# Antibody replacements against a ChsH2 OB-fold protein

The target was a ChsH2 C-terminal OB-fold domain-containing protein, and the binder an antibody Fv.

Target sequence: METLLKPTLYTSEGALLGGRCTCGHVFFPMQGHGCEVCGRHGADLQPMALTGRGKLLSSTVVHLHADKARATPFTIGKIALTDGPVVRTLLVDPVQQIAPGTEMVTALVPVGTGDDGSAILDLRFKPEH

Starting Fv: VH: QVQLQESGPGLVKPSETLSLTCTVSGFSLTSSNLHWVRQAPGKGLEWLGVIDYNGNIYYNTPFTSRLTISVDTSKNQFSLKLSSVTAADTAVYYCARSDPEGDGHWGQGTLVTVSS VL: EIVLTQSPDFQSVTPKEKVTITCRASQSVPMFLHWYQQKPDQSPKLLIKHAYQLASGIPSRFSGSGSGTDFTLTINSLEAEDAATYYCQQALKYPFTFGQGTKLEIK

The two are predicted to dock like this:
Amino acid sequence: METLLKPTLYTSEGALLGGRCTCGHVFFPMQGHGCEVCGRHGADLQPMALTGRGKLLSSTVVHLHADKARATPFTIGKIALTDGPVVRTLLVDPVQQIAPGTEMVTALVPVGTGDDGSAILDLRFKPEH
Amino acid sequence: QVQLQESGPGLVKPSETLSLTCTVSGFSLTSSNLHWVRQAPGKGLEWLGVIDYNGNIYYNTPFTSRLTISVDTSKNQFSLKLSSVTAADTAVYYCARSDPEGDGHWGQGTLVTVSS
Amino acid sequence: EIVLTQSPDFQSVTPKEKVTITCRASQSVPMFLHWYQQKPDQSPKLLIKHAYQLASGIPSRFSGSGSGTDFTLTINSLEAEDAATYYCQQALKYPFTFGQGTKLEIK
């Protein structure tokens, strides 16, 4: 059985745990402390499943990183989610140059092994193709 | 239109391997999460396993030693093999599609009876 | 494994009555819970996705609510065609699990 690295942020199917304010603002990740648009909090902020679909706005390839345990190069993408939020997150490696405007979807990829030998999965974005 | 259809033998002898195929249309086989679910007569739904749209396969714990799920993208087919069957494996077997948007599409199901 | 417990197991109902079915999860599944309807000799049909979103083609008399561990399916003004077994299903993580089912019959 596999485990999710960040089970409070996404599902096994790659859906994202976001939120919605009663003012209409959609955000990611889910939080109850305050809407960044109107300042409402508490019950006015409710969990909302986000599809994990979006469009690539830009990306940056990181060739050198201070933490040598992280394999380089890797790519960080700025993605306008269909549900509204803009997120900055890792793209699936290895990555060919991806044009802005490309339709993107989530994927769960192995990033480690747990103590019981199970795969540890984390979320990435990839072209839908 | 999204369509899924199960096919395979309706009768399987105890200790043999149950083998089913799901033929799909209206979506890309490698871009969807594809599940097998079964329902014993008069009972509830039991999730068996999935192949996700990245090609990863996950089995429900009781089935990890007996269940094999596979896909043949050239034929738009997704398959199940369940080894060493007993009468307890008699059920209607469904294939189903899901995605992160929460949509689910199910085949009509096929009854498999395990009997001598 | 996330266990889903539905209540009631069975209910005999009169047309036009409001019907409420509950589903409790053994651990939080935020809104990642779906409701399915299964009529006799048919495959399950998606009614509600992500706790509250009505699936395509489903009548508005069906609604869903709840988050976390406690969820409710509501049928406002029951129709005779709504006689079926209803299942909740969590979609947070594999293995996916179903509630034991709630059977509705028409009086």

The site comprised the target's Thr11–Ala15 loop, strand residues including Leu17, Pro47–Ala49 and Thr106–Pro110, and loop residues Thr51 and Arg53. Antibody residues are labelled HC (heavy chain) or LC (light chain) and numbered sequentially along each. All structures and binding changes were computational predictions, not experimental observations.

## 1. LC M31A

LC Met31, in CDR-L1, lay against target Leu17, Pro47, Met48 and Ala49. Its replacement with alanine was predicted to strengthen binding, and this variant became the baseline. LC Ala31 kept only the Pro47 contact, while LC Pro30 and Ser67 also reached that residue; HC Tyr53 lost a hydrogen bond to target Thr106. A smaller side chain may have let the light chain settle closer.

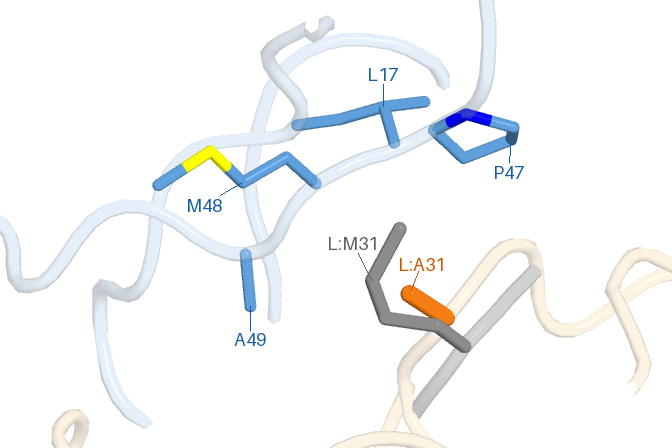
LC M31A (old side chain gray, new orange) with target Leu17, Pro47, Met48 and Ala49 (blue). Only one of the repeated predictions is pictured each time, with dashes for its possible hydrogen bonds; some don't hold up in repeat predictions, and the text doesn't count them.

## 2. HC S31Q + HC N33H

In CDR-H1, HC Ser31 grazed target Arg53, and HC Asn33 hydrogen-bonded to target Glu13. The pair ranked far worse than the baseline. No reliable pose emerged; histidine may have fitted poorly beside Glu13, although neither replacement was tested alone.

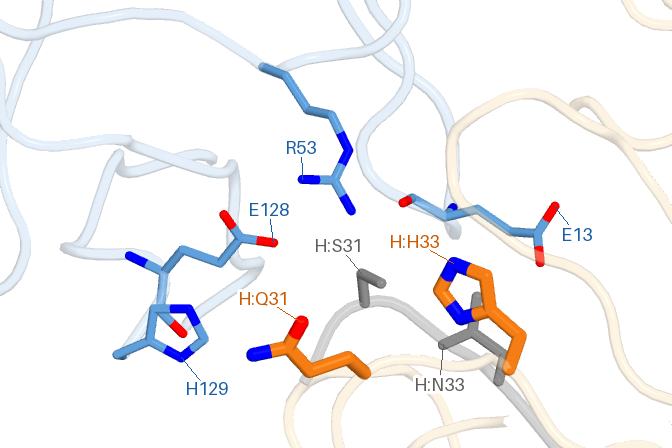
HC S31Q + HC N33H overlaid on the baseline pose, with target Glu13, Arg53, Glu128 and His129.

## 3. HC S31W

Tryptophan replaced HC Ser31, which only skimmed target Arg53. Predicted binding was essentially unchanged, so the baseline stayed. The indole rested on target Thr51, Arg53 and Val105, suggesting that this edge accommodated bulk without rewarding it.

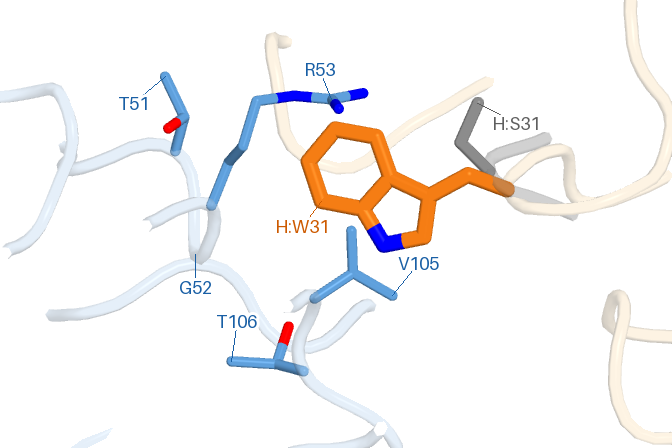
HC S31W with target Thr51, Arg53 and Val105.

## 4. HC P100L + LC Y94S

HC Pro100, in CDR-H3, contacted target Ala15. LC Tyr94, in CDR-L3, covered target Ser12 and Glu13, its backbone hydrogen-bonding to Ser12. Together, the replacements were predicted to destabilize the complex severely and were dropped. The antibody could not be placed with confidence, perhaps through losing the proline's rigidity, the aromatic cover, or both.

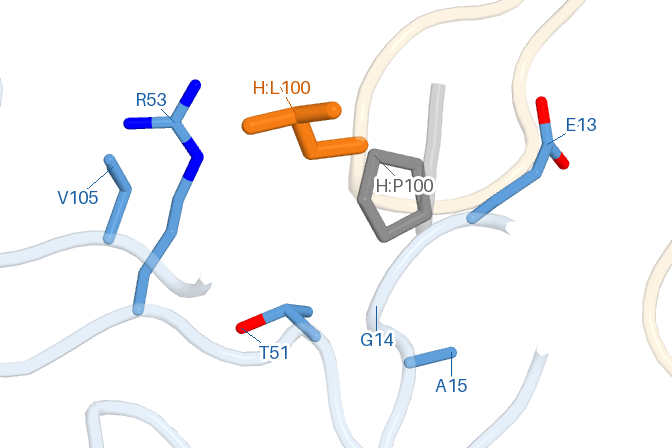
HC P100L overlaid on the baseline pose, with target Glu13–Ala15 and Thr51.

## 5. LC Y52N

LC Tyr52, in CDR-L2, made glancing contact with target Pro47 and Met48. The asparagine variant ranked about level with the baseline and was not kept. It formed no lasting contact, so the ring apparently contributed little in this background.

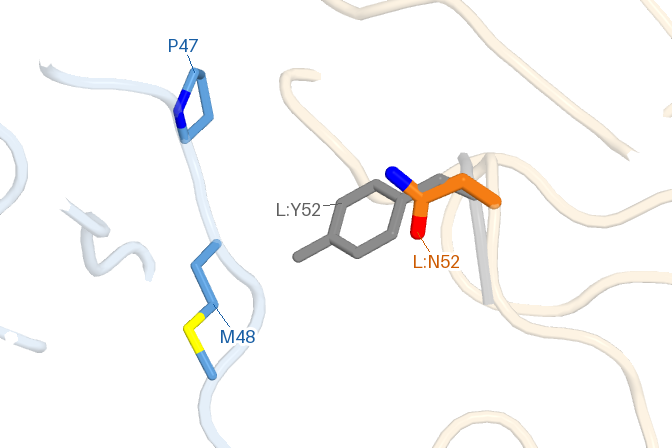
LC Y52N with target Pro47 and Met48.

## 6. HC I57T + LC L92V

HC Ile57, in CDR-H2, had no persistent target contact, while LC Leu92, in CDR-L3, shared a backbone-to-backbone hydrogen bond with target Ser12. This trial left predicted binding about the same, and the baseline stood. HC Thr57 remained unengaged and LC Val92 preserved the bond, as expected for a main-chain interaction.

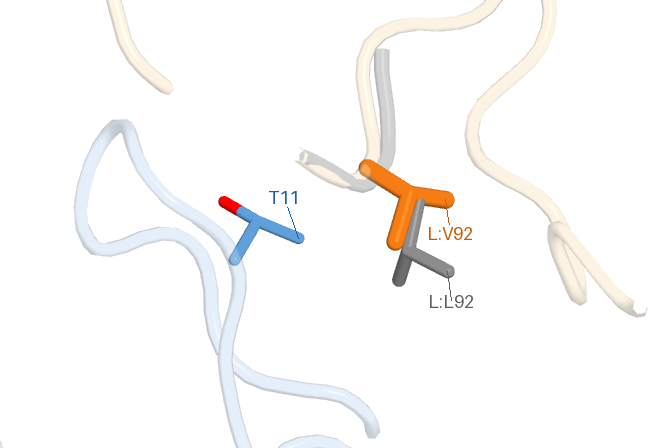
LC L92V with target Thr11.

## 7. HC S98P

HC Ser98, in CDR-H3, hydrogen-bonded to target Glu13. Proline was predicted to diminish binding and was set aside. Having neither a hydroxyl nor a backbone NH, it could not donate to the carboxylate, a likely cause. HC His35 gained a bond to Glu13, but packing on target Met1, Ala15 and Lys126 was lost elsewhere.

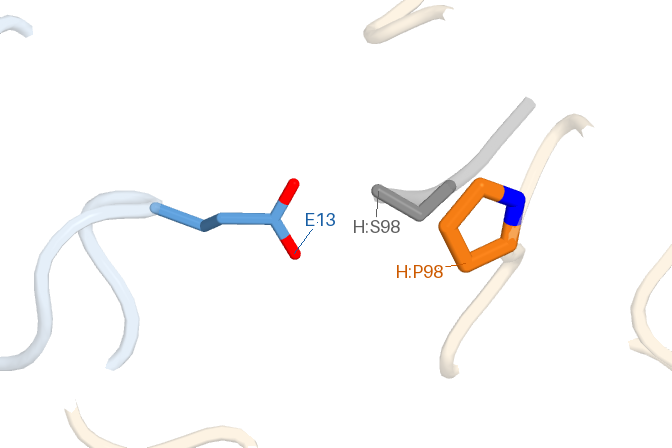
HC S98P with target Glu13.

## 8. LC P30M + LC P95I

LC Pro30, in CDR-L1, touched target Leu17 and Pro47, and LC Pro95, in CDR-L3, touched target Met1. Replacing both ranked far worse than the baseline. Those contacts survived, and LC Met30 added target Met30, while HC Tyr53 lost target Lys126. The contacts did not explain so large a drop; altered loop shape was one possibility.

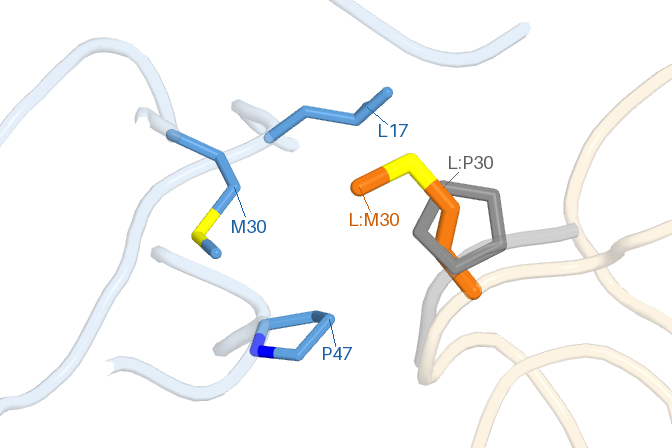
LC P30M with target Leu17, Met30 and Pro47.

## 9. HC S31K + HC E101D

HC Ser31 brushed target Arg53, whereas HC Glu101, in CDR-H3, formed a salt bridge with it and leaned on target Thr51. The complex was predicted to be about equally stable, leaving the baseline in place. HC Lys31 grazed target Glu128, and HC Tyr53 lost its packing against target Lys126. The shorter HC Asp101 kept Thr51 but not the salt bridge, which therefore seemed dispensable.

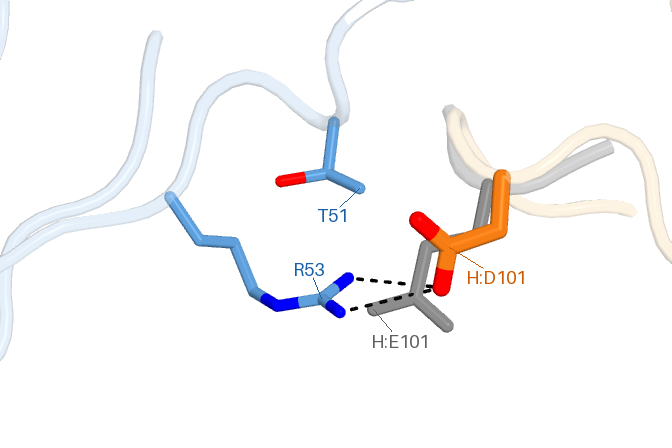
HC E101D with target Thr51 and Arg53.

## 10. LC P30Y + LC K93V

LC Pro30 sat against target Leu17 and Pro47, while LC Lys93, in CDR-L3, scarcely reached target Leu4 and Ser12. The combination was predicted to boost binding and became the baseline. LC Tyr30 packed against Leu17 alone, and LC Val93 stayed marginal. No added contact explained the gain, and neither replacement could be credited separately.

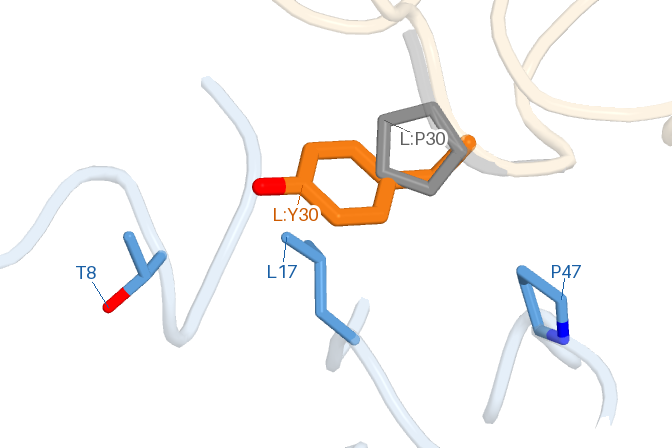
LC P30Y with target Thr8, Leu17 and Pro47.

## 11. HC S31R + LC Y94V

HC Ser31 now skimmed target Arg53 and Glu128, and LC Tyr94 still engaged target Ser12 and Glu13. These replacements were predicted to weaken binding greatly and were discarded. The pose was uncertain. Because HC position 31 had tolerated tryptophan and lysine, losing the tyrosine was the likelier cause.

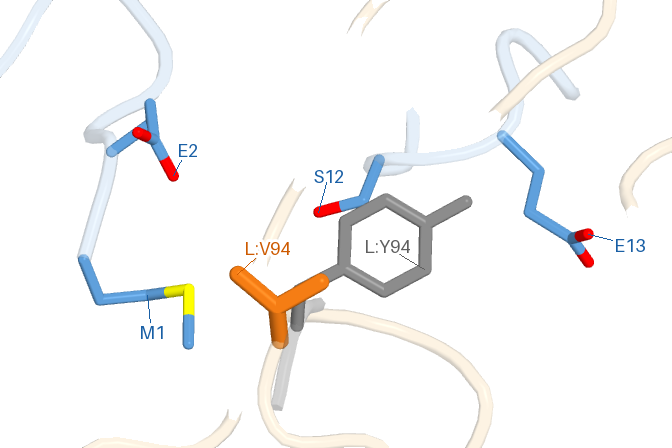
LC Y94V overlaid on the baseline pose, with target Met1, Glu2, Ser12 and Glu13.

## 12. LC F96S

LC Phe96, in CDR-L3, pressed against target Glu13. With serine there, the design ranked worse, so phenylalanine stayed. Serine made no stable target contact, suggesting that the ring helped enclose the glutamate beside its hydrogen-bond partners.

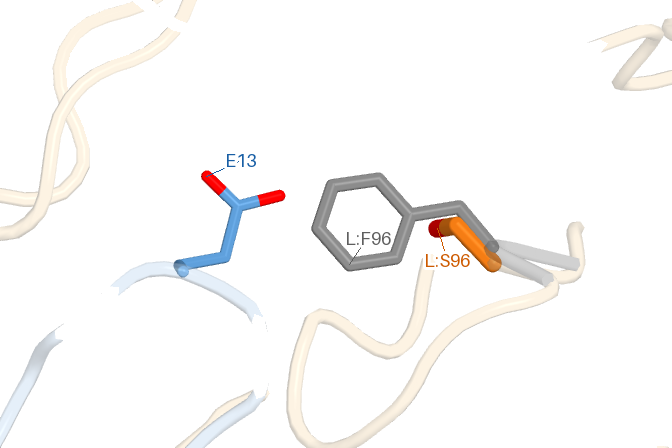
LC F96S with target Glu13.

## 13. HC Y53P + HC D99N

HC Tyr53, in CDR-H2, hydrogen-bonded to target Thr106 and lay against it and Lys126. HC Asp99, in CDR-H3, lightly touched target Glu13. The pair was predicted to stabilize the complex and became the baseline.

HC Pro53 had no steady contact, and HC Asn99 remained peripheral. HC Asn54 switched its hydrogen bond from Lys126 to the target's Leu108 backbone, HC Glu101 gained packing on target Arg53, and LC Pro95 left target Met1. Proline may have reshaped CDR-H2, or neutral asparagine may have eased repulsion near Glu13; the trial did not separate these effects.

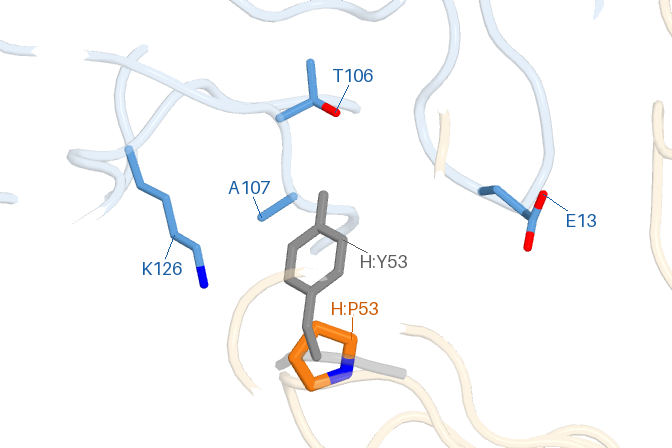
HC Y53P with target Glu13, Thr106, Ala107 and Lys126.

## 14. HC N33D + LC Y94N

HC Asn33 hydrogen-bonded to target Glu13, while LC Tyr94 lay over target Ser12 and Glu13. This variant ranked far worse and was not carried forward. It adopted a different pose, with HC Asp33 bonding to target His33 and LC Asn94 meeting target Gly32, His33, His41 and Gly42. Repulsion from Glu13, loss of the ring, or both may have disfavored the original site.

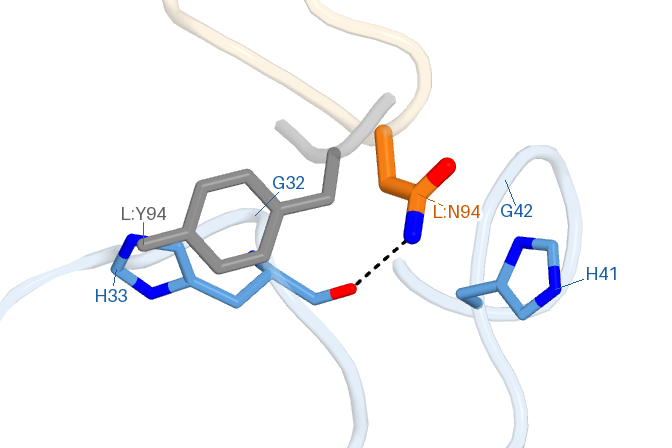
LC Y94N with target Gly32, His33, His41 and Gly42, the baseline overlaid on the variant's pose.

## The resulting design and the target's preferences

The best design came from trial 13. It carried HC Y53P + HC D99N + LC P30Y + LC M31A + LC K93V and ranked far better than the start.

Final Fv: VH: QVQLQESGPGLVKPSETLSLTCTVSGFSLTSSNLHWVRQAPGKGLEWLGVIDPNGNIYYNTPFTSRLTISVDTSKNQFSLKLSSVTAADTAVYYCARSNPEGDGHWGQGTLVTVSS VL: EIVLTQSPDFQSVTPKEKVTITCRASQSVYAFLHWYQQKPDQSPKLLIKHAYQLASGIPSRFSGSGSGTDFTLTINSLEAEDAATYYCQQALVYPFTFGQGTKLEIK

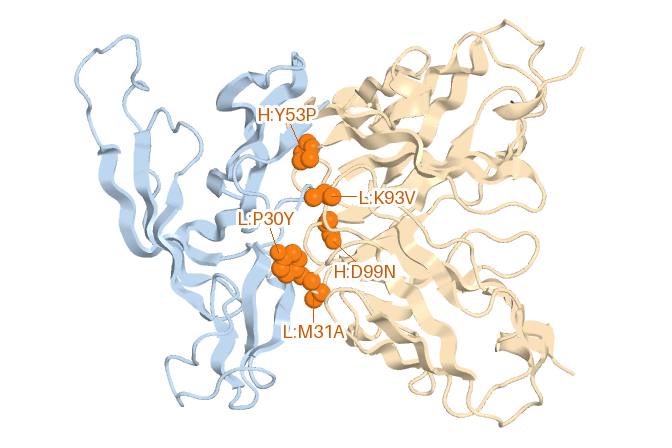
The final complex, with the target pale blue, the binder pale orange and the changed side chains as orange spheres.

The predictions favored an interface centred on target Ser12 and Glu13, with neutral hydrogen-bond donors at HC Asn33 and Ser98, aromatic cover from LC Tyr94 and Phe96, and a backbone bond from LC position 92. Single replacements supported HC Ser98 and LC Phe96; the evidence for HC Asn33 and LC Tyr94 came from pairs.

Around target Leu17 and Pro47, they favored a small side chain at LC position 31, next to the untested ring of LC Phe32. LC Tyr30 with Val93, and HC Pro53 with Asn99, were favored as pairs, while extra bulk at HC position 31 brought nothing. The predictions argued against removing donors or rings around Glu13 and, less certainly, against placing acids near it or replacing HC Pro100 or LC Pro95.